# Nanobody variants against a Nosematidae Brix domain-containing protein

A methionine on a β-strand sits at the centre of this site on a Brix domain-containing protein from Nosematidae. Hydrophobic and aromatic strand residues surround it, while nearby helices and loops supply polar and charged groups.

Target sequence: MTVLILSSRGSSSQTRYLIKDICKFIKCEEESKYDIKQNIRALVDLVDLHKCESIIYFETTKRNERVWFGLRHGISIKFNVLNLYTMKNLKFAVNCFKDCGHVLMFSGDFDKIDFLVSIKKVFTEVFKSNEIKDRALCFYWLDDKIWIRNYVIDGNDMKEIGPRLVLEVDKILENCFSGSVLYSKKVEDARNKYQESINHKL

Starting nanobody (VHH) sequence: EVQLLESGGGEVQPGGSLRLSCAASGFTVSTNFMHWYRQAPGKQREWVSTIYDSGSTYYAESVKGRFTISRDNAKNTLYLQMSSLRAEDTAVYYCARMEMDRKPRAVWGQGTLVTVKP

Modelled complex:
């Protein structure tokens, strides 16, 4: 399973370092020098051209950092990138991911909350490893954010290594970069605020 | 309380077969990622096989084609069917569940010894 990974023009050096870190622990095809001109849906054609099954696309707009995860024949998810730390930031040895593979771990809410169940399926397909070593890639749901952490398994304990990523779910689309909106955080936040105001009055 | 109890280890000749069992309590095997690891004397614990909650299975290259991970949801039990056993398969075999609370932890059984005579 190969994942297409790329970033938009004008992406930060931190984003480019993160892409390099990610390619050390998943099997990916890194796109470089391709000019994505007009329409995010064109990324589907690029996925097909590279014969990949899924995509990670980092998008920088003005002051916002975003990332999309998409399955070629499934849903796509847009996230706001709230925080990231690369291996360079955390001063770990660059080779700490050499010949690595990891177990995937999800906090319990990824089995309970509908949009998180969908996200878990996408992350599982994107980040699954063909051979697991002494690493763990962990996904937490906390403070309405997804926290991604990496660890070395050491007996019963796990010692954190990099990289780190904090994501806020923006929306989920029915198809790869297209189709109906299956989930929108903005809509959910508005609905929850209205419901809270009703509960407090009663 | 999450608990894992391995059984089925023993001595076998090269080319022989064994089936390991891991009885689980405190959680549901079929809705979790479940793993087998092993540790040979003087070596680090190494991954052997994983079954995802979807039923998808993965194997270390050294055991691929010889070992089969499976589960019985009615008995809440994980299995490892081992065949074409070799001397290098001699190890204590552990079943594992990785859990996340405030930080991630590995939950291991006590292990079951498999000895393949040289």
């Amino acid at each position: 399973m190969t994942v297409l990974i790329l970033s938009s023009r004008g992406s930060s050096s931190q984003t480019r370092y993160l892409i390099k870190d990610i390619c050390k622990f998943i099997k990916c095809e890194e796109e470089s020098k391709y000019d994505i001109k007009q329409n995010i849906r064109a990324l589907v054609d690029l996925v097909d051209l590279h014969k990949c099954e899924s995509i990670i696309y980092f998008e920088t707009t003005k002051r916002n950092e975003r990332v999309w995860f998409g399955l070629r024949h499934g849903i796509s998810i847009k996230f706001n990138v709230l925080n990231l730390y690369t291996m360079k930031n955390l001063k770990f040895a660059v080779n700490c991911f050499k010949d690595c593979g990891h177990v995937l771990m999800f906090s319990g809410d990824f089995d309970k909350i509908d949009f998180l169940v969908s996200i878990k399926k996408v992350f599982t397909e994107v980040f699954k490893s063909n051979e697991i070593k002494d690493r763990a890639l962990c996904f937490y749901w906390l403070d309405d954010k997804i926290w991604i952490r990496n660890y070395v398994i050491d007996g019963n304990d796990m010692k954190e290594i990099g990289p780190r990523l904090v994501l806020e779910v923006d929306k989920i689309l029915e198809n790869c970069f297209s189709g109906s909106v299956l989930y929108s955080k903005k809509v959910e936040d508005a609905r929850n605020k209205y419901q809270e105001s009703i509960n407090h009055k009663l | 309380e999450v608990q894992l109890l391995e059984s089925g280890g023993g001595e076998v000749q090269p080319g022989g077969s064994l089936r390991l069992s891991c009885a689980a309590s405190g959680f549901t095997v079929s809705t979790n990622f479940m793993h087998w690891y092993r540790q040979a004397p003087g070596k680090q614990r190494e991954w052997v096989s994983t079954i995802y909650d979807s039923g998808s299975t993965y194997y270390a290259e050294s055991v691929k084609g010889r070992f089969t991970i499976s589960r019985d949801n009615a008995k809440n039990t994980l299995y490892l069917q081992m065949s074409s056993l070799r001397a290098e398969d001699t190890a204590v075999y552990y079943c594992a569940r990785m859990e996340m609370d405030r930080k991630p932890r590995a939950v291991w059984g006590q292990g079951t010894l498999v000895t393949v005579k040289p």

Residues are numbered sequentially along each chain, not by an antibody scheme. In the starting design, CDR3 covers that methionine, target Met105, while CDR1 and CDR2 reach target Leu104, Lys120 and Lys128. All structures and outcomes here are computed predictions, not measurements. Each variant is made from and compared with the current lead, initially the starting design.

## P104V

The P104V variant's predicted affinity sinks far below the current lead's. Binder Pro104 in CDR3 rests against target Tyr151 and Met158, and with valine there is no reliable bound structure. Valine is also hydrophobic, so the loss may reflect proline's ring shape or its restraint on the loop.

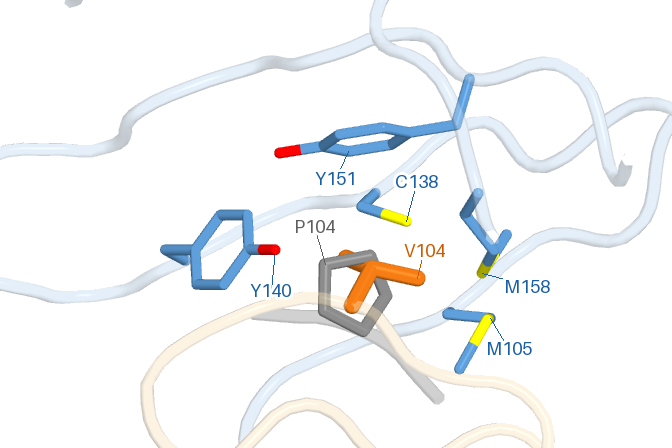
P104V near target Met105, Tyr151 and Met158, with the old side chain gray, the new one orange and target residues blue. Here and below, any dashes link polar atoms that lie close in one sampled model; the text counts only contacts that most of the models share.

## Y52K

If Y52K is applied, binding is expected to drop sharply. Binder Tyr52 in CDR2 lies against target Leu104, Thr124 and Lys128, and the lysine variant cannot be placed with confidence. The change removes a broad ring and may bring a positive charge too near Lys128.

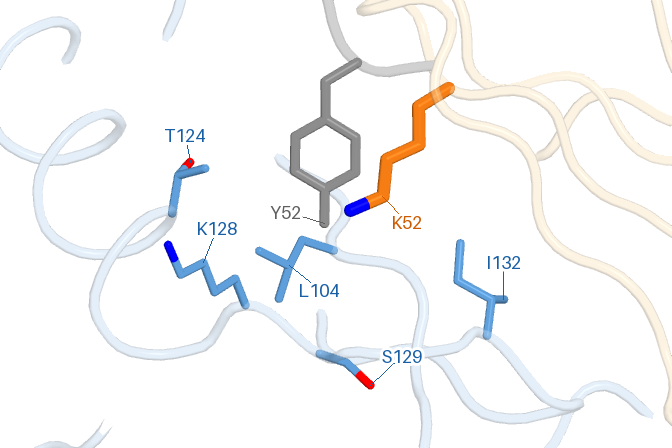
Y52K beside target Leu104, Thr124 and Lys128.

## P104M

With P104M in place, modelled engagement is far worse than the current lead's. Methionine could in principle cover target Tyr151 and Met158 as proline does, but no dependable complex emerges. As with valine, hydrophobicity alone seems insufficient.

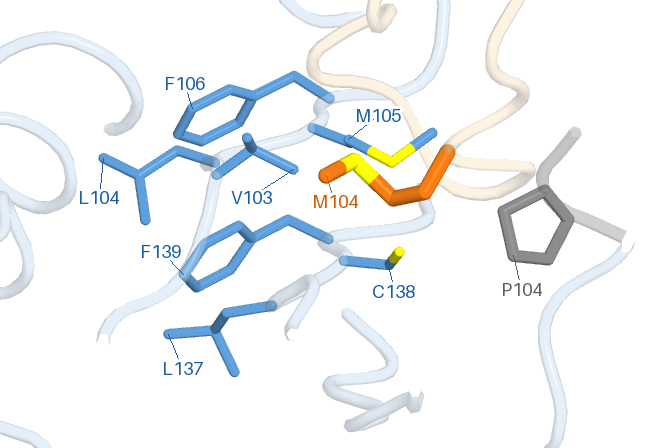
P104M laid onto the earlier design's pose, with target Met105, Phe106 and Cys138.

## M100N

The M100N variant's computed affinity falls far below the current lead's. Binder Met100 in CDR3 spans target Met105, Phe106, Ser107, Cys138, Phe139 and Tyr140. Asparagine leaves the binding arrangement uncertain, perhaps because its amide gives up water for little return on this largely nonpolar patch.

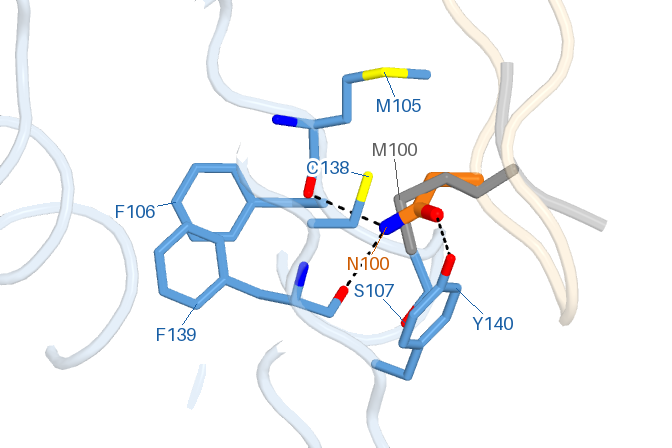
M100N among target Met105, Phe106, Cys138 and Tyr140.

## A106Y

Applying A106Y sends predicted binding steeply down. Binder Ala106 in CDR3 makes a backbone-to-backbone hydrogen bond with target Asn156. The tyrosine variant has no trustworthy placement, suggesting that a large ring is hard to accommodate where the chains run so close.

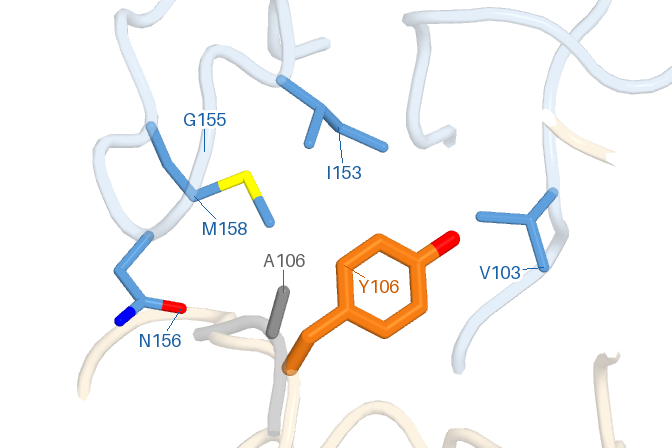
A106Y near target Ile153, Asn156 and Met158.

## Y52E

With Y52E, the target is predicted to be engaged far less well than by the current lead. Glutamate might have paired with target Lys128, yet no convincing complex forms. Since both charges fare badly here, the likelier problem is losing the tyrosine's contact with target Leu104, Thr124 and Lys128.

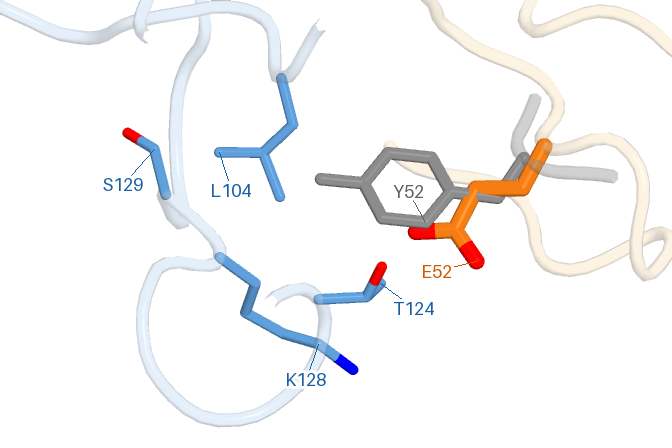
Y52E beside target Leu104, Thr124 and Lys128.

## A106V

The A106V variant's modelled affinity drops below the current lead's. Valine keeps the backbone bond to target Asn156 and adds contact with target Met158, while binder Met98 gains target Ile153. These gains do not explain the decline, though a β-branched side chain may strain the local backbone.

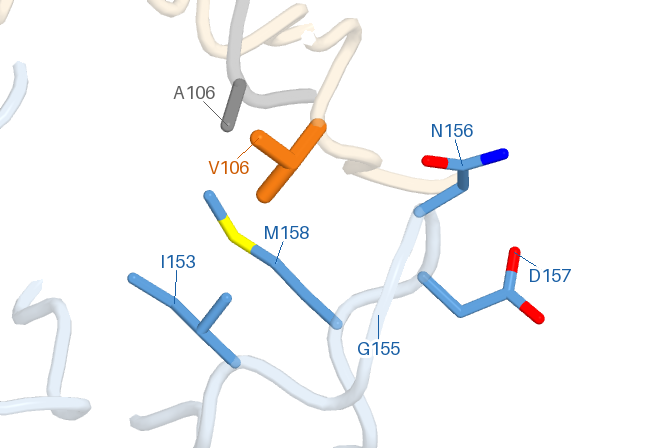
A106V with target Ile153, Asn156 and Met158.

## A106T

If the binder takes A106T, computed binding goes down heavily. No reliable structure shows whether the backbone bond to target Asn156 survives. Tyrosine, valine and threonine all trail alanine, which suggests a preference for a small side chain.

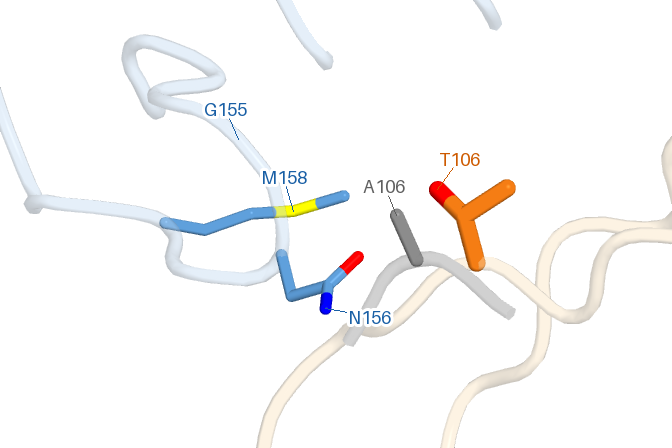
A106T near target Gly155, Asn156 and Met158.

## T50W

With T50W in place, expected engagement is much poorer than the current lead's. Binder Thr50 in CDR2 touches target Ile132, whereas the tryptophan variant finds no settled position on the target. The indole is plausibly too bulky for this space.

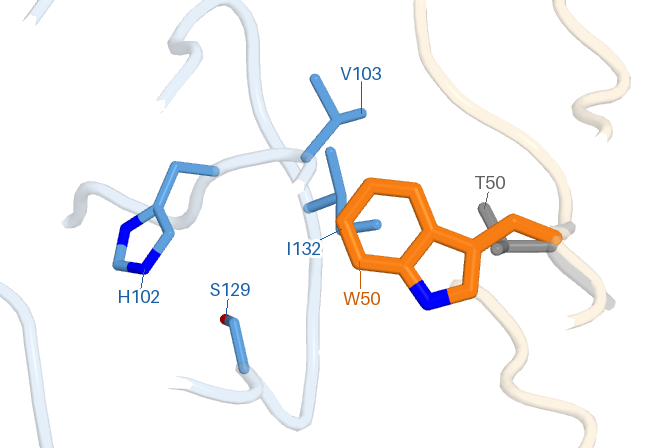
T50W laid onto the earlier design's pose, with target His102, Val103 and Ile132.

## M98Y

The M98Y variant's predicted affinity rises above the current lead's. Binder Met98 in CDR3 contacts target Met105 and Met158; tyrosine keeps both and adds target Val103, so its flat ring probably covers these strands more fully.

Elsewhere, binder Tyr58 gains contact with target Asn130, and binder His35 loses its packing against Val103. Binder Asp53 loses both its salt bridge to target Lys120 and its proximity to the like-charged target Asp111. M98Y is carried forward.

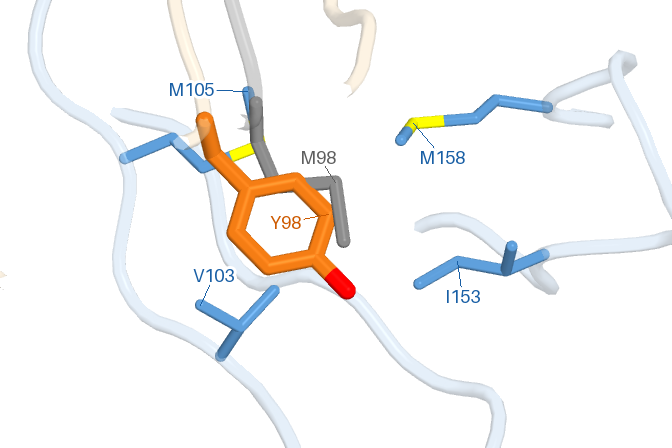
M98Y among target Val103, Met105, Ile153 and Met158.

## Y58S

If Y58S is applied, binding is predicted to go up. Binder Tyr58 in CDR2 hydrogen-bonds to target Lys128 and leans on it and Asn130, while serine makes no lasting contact. However, binder Asp53 regains its salt bridge to target Lys120, along with its closeness to Asp111. Removing the ring may let CDR2 settle more favorably. Y58S joins M98Y in the current lead.

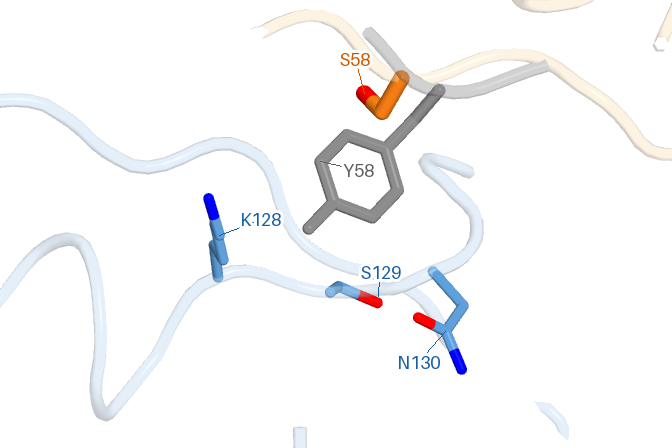
Y58S beside target Lys128, Ser129 and Asn130.

## S54D

With S54D in place, modelled engagement is about as good as the current lead's. Binder Ser54 in CDR2 has no persistent target contact. Aspartate sits near the like-charged target Glu125, while binder Ser56 gains a hydrogen bond to target Lys128. These effects may cancel or both be small, and the change is not kept.

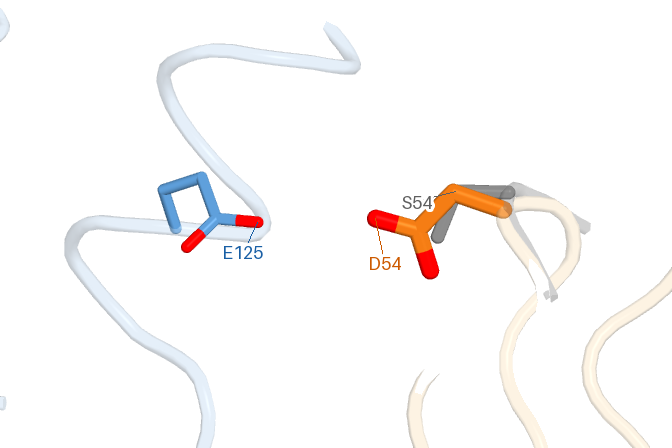
S54D near target Glu125.

## M100D

The M100D variant's expected affinity lands far below the current lead's. Aspartate hydrogen-bonds to target Tyr140, but methionine's broad footprint shrinks to target Met105 and Tyr140. The cost of partly burying a charge probably outweighs the new bond.

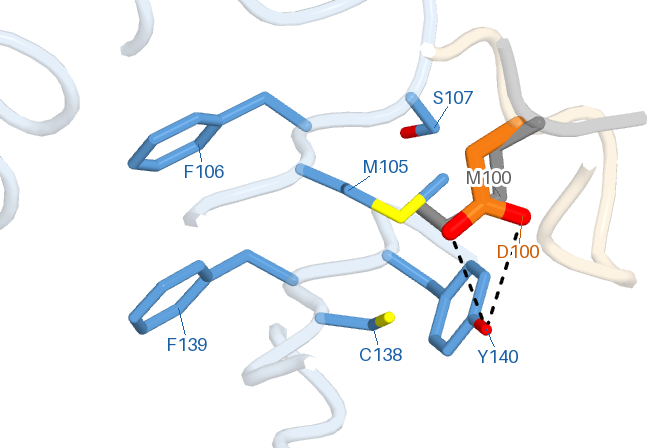
M100D among target Met105, Phe106, Cys138 and Tyr140.

## H35T

Applying H35T lowers predicted binding greatly. Binder His35 in CDR1 only grazes target Val103 and Ile132 in the current lead, yet threonine yields no credible complex. Such light contacts do not explain the loss; histidine may instead support neighboring binder side chains.

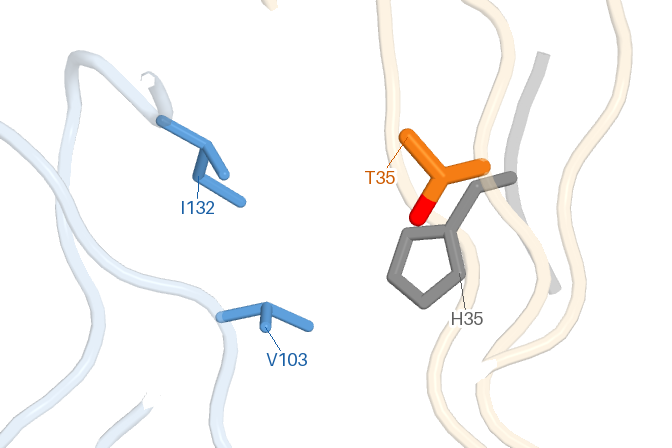
H35T near target Val103 and Ile132.

## M100T

With M100T in place, the target is predicted to be engaged better than by the current lead. Threonine gives up target Ser107, Cys138 and Phe139, keeps Met105, Phe106 and Tyr140, and adds a hydrogen bond to Tyr140.

Aspartate also bonds to Tyr140, so that alone cannot account for the gain. Threonine is neutral and has a methyl group that both aspartate and asparagine lack, which may let it form the bond while still suiting nonpolar neighbors. M100T is carried forward.

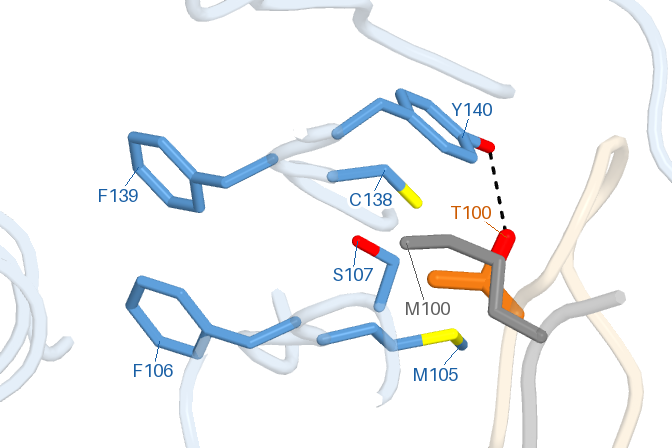
M100T among target Met105, Phe106 and Tyr140.

## F33D

The F33D variant's computed affinity sinks far below the current lead's. Binder Phe33 in CDR1 nestles against target Leu104, Phe106, Lys120 and Thr124, and with aspartate the complex is poorly defined. A possible charge pair with Lys120 seems no substitute for the ring's hydrophobic surface.

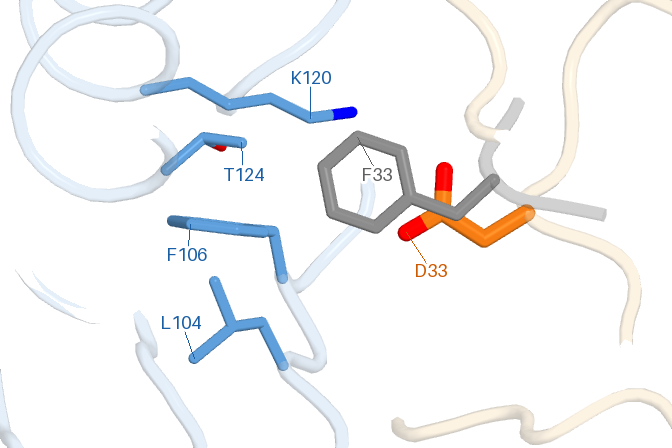
F33D among target Leu104, Phe106, Lys120 and Thr124.

## R105V

If R105V is applied, binding is expected to go down. Binder Arg105 in CDR3 brushes target Met105 and Met158, and valine retains only a faint contact with Met158. This small difference explains little, so an effect on loop shape is possible. Arginine stays.

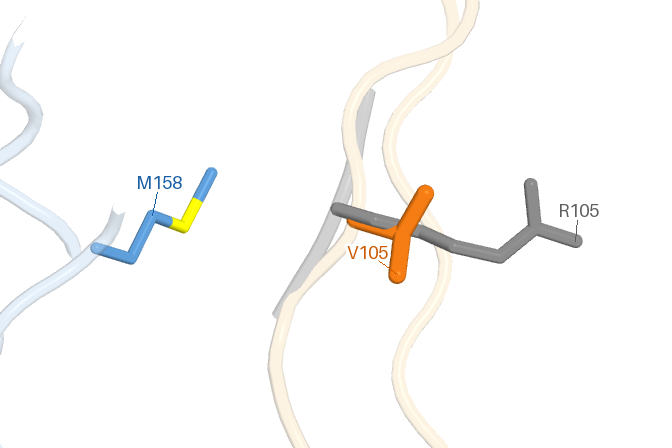
R105V near target Met158.

## M98Y/Y58S/M100T and what the target favors

The best design overall is M98Y/Y58S/M100T, which has a confidently modelled interface and is predicted to bind far better than the starting design.

Its sequence: EVQLLESGGGEVQPGGSLRLSCAASGFTVSTNFMHWYRQAPGKQREWVSTIYDSGSTSYAESVKGRFTISRDNAKNTLYLQMSSLRAEDTAVYYCARYETDRKPRAVWGQGTLVTVKP

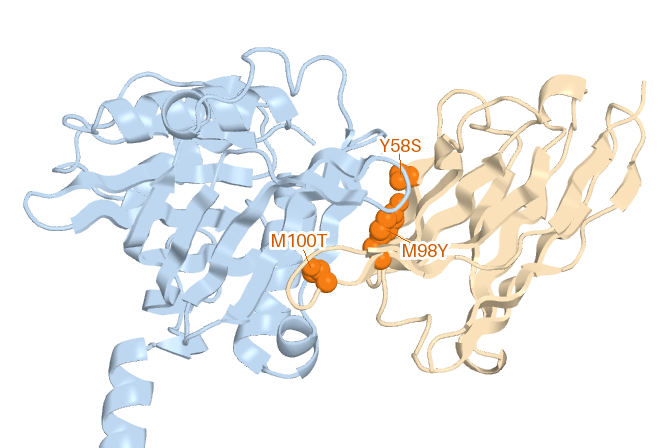
The whole M98Y/Y58S/M100T complex, with the target pale blue, the binder pale orange and the changed side chains as orange spheres.

The predictions favor a CDR3 that gathers around target Met105. Binder position 98 does better with tyrosine, which reaches from target Val103 to Met158. Position 100 favors threonine, which combines nonpolar contact with a hydrogen bond to target Tyr140. Position 104 favors proline against target Tyr151 and Met158, and position 106 does best as a small alanine.

Across the rest of the site, they favor aromatic rings at binder positions 33 and 52, the first against target Leu104 and Phe106 and the second against Thr124 and Lys128. Binder Asp53 pairs with target Lys120, and framework Trp47 covers target Glu131 and Ile132, though no variant tests either. Serine is preferred to tyrosine at binder position 58, and His35 and Arg105 are worth keeping despite their slight contacts.

On the binder, the predictions disfavor charges in place of the rings at 33 and 52, aspartate or asparagine at 100, valine or methionine at 104, and added bulk at 50 or 106.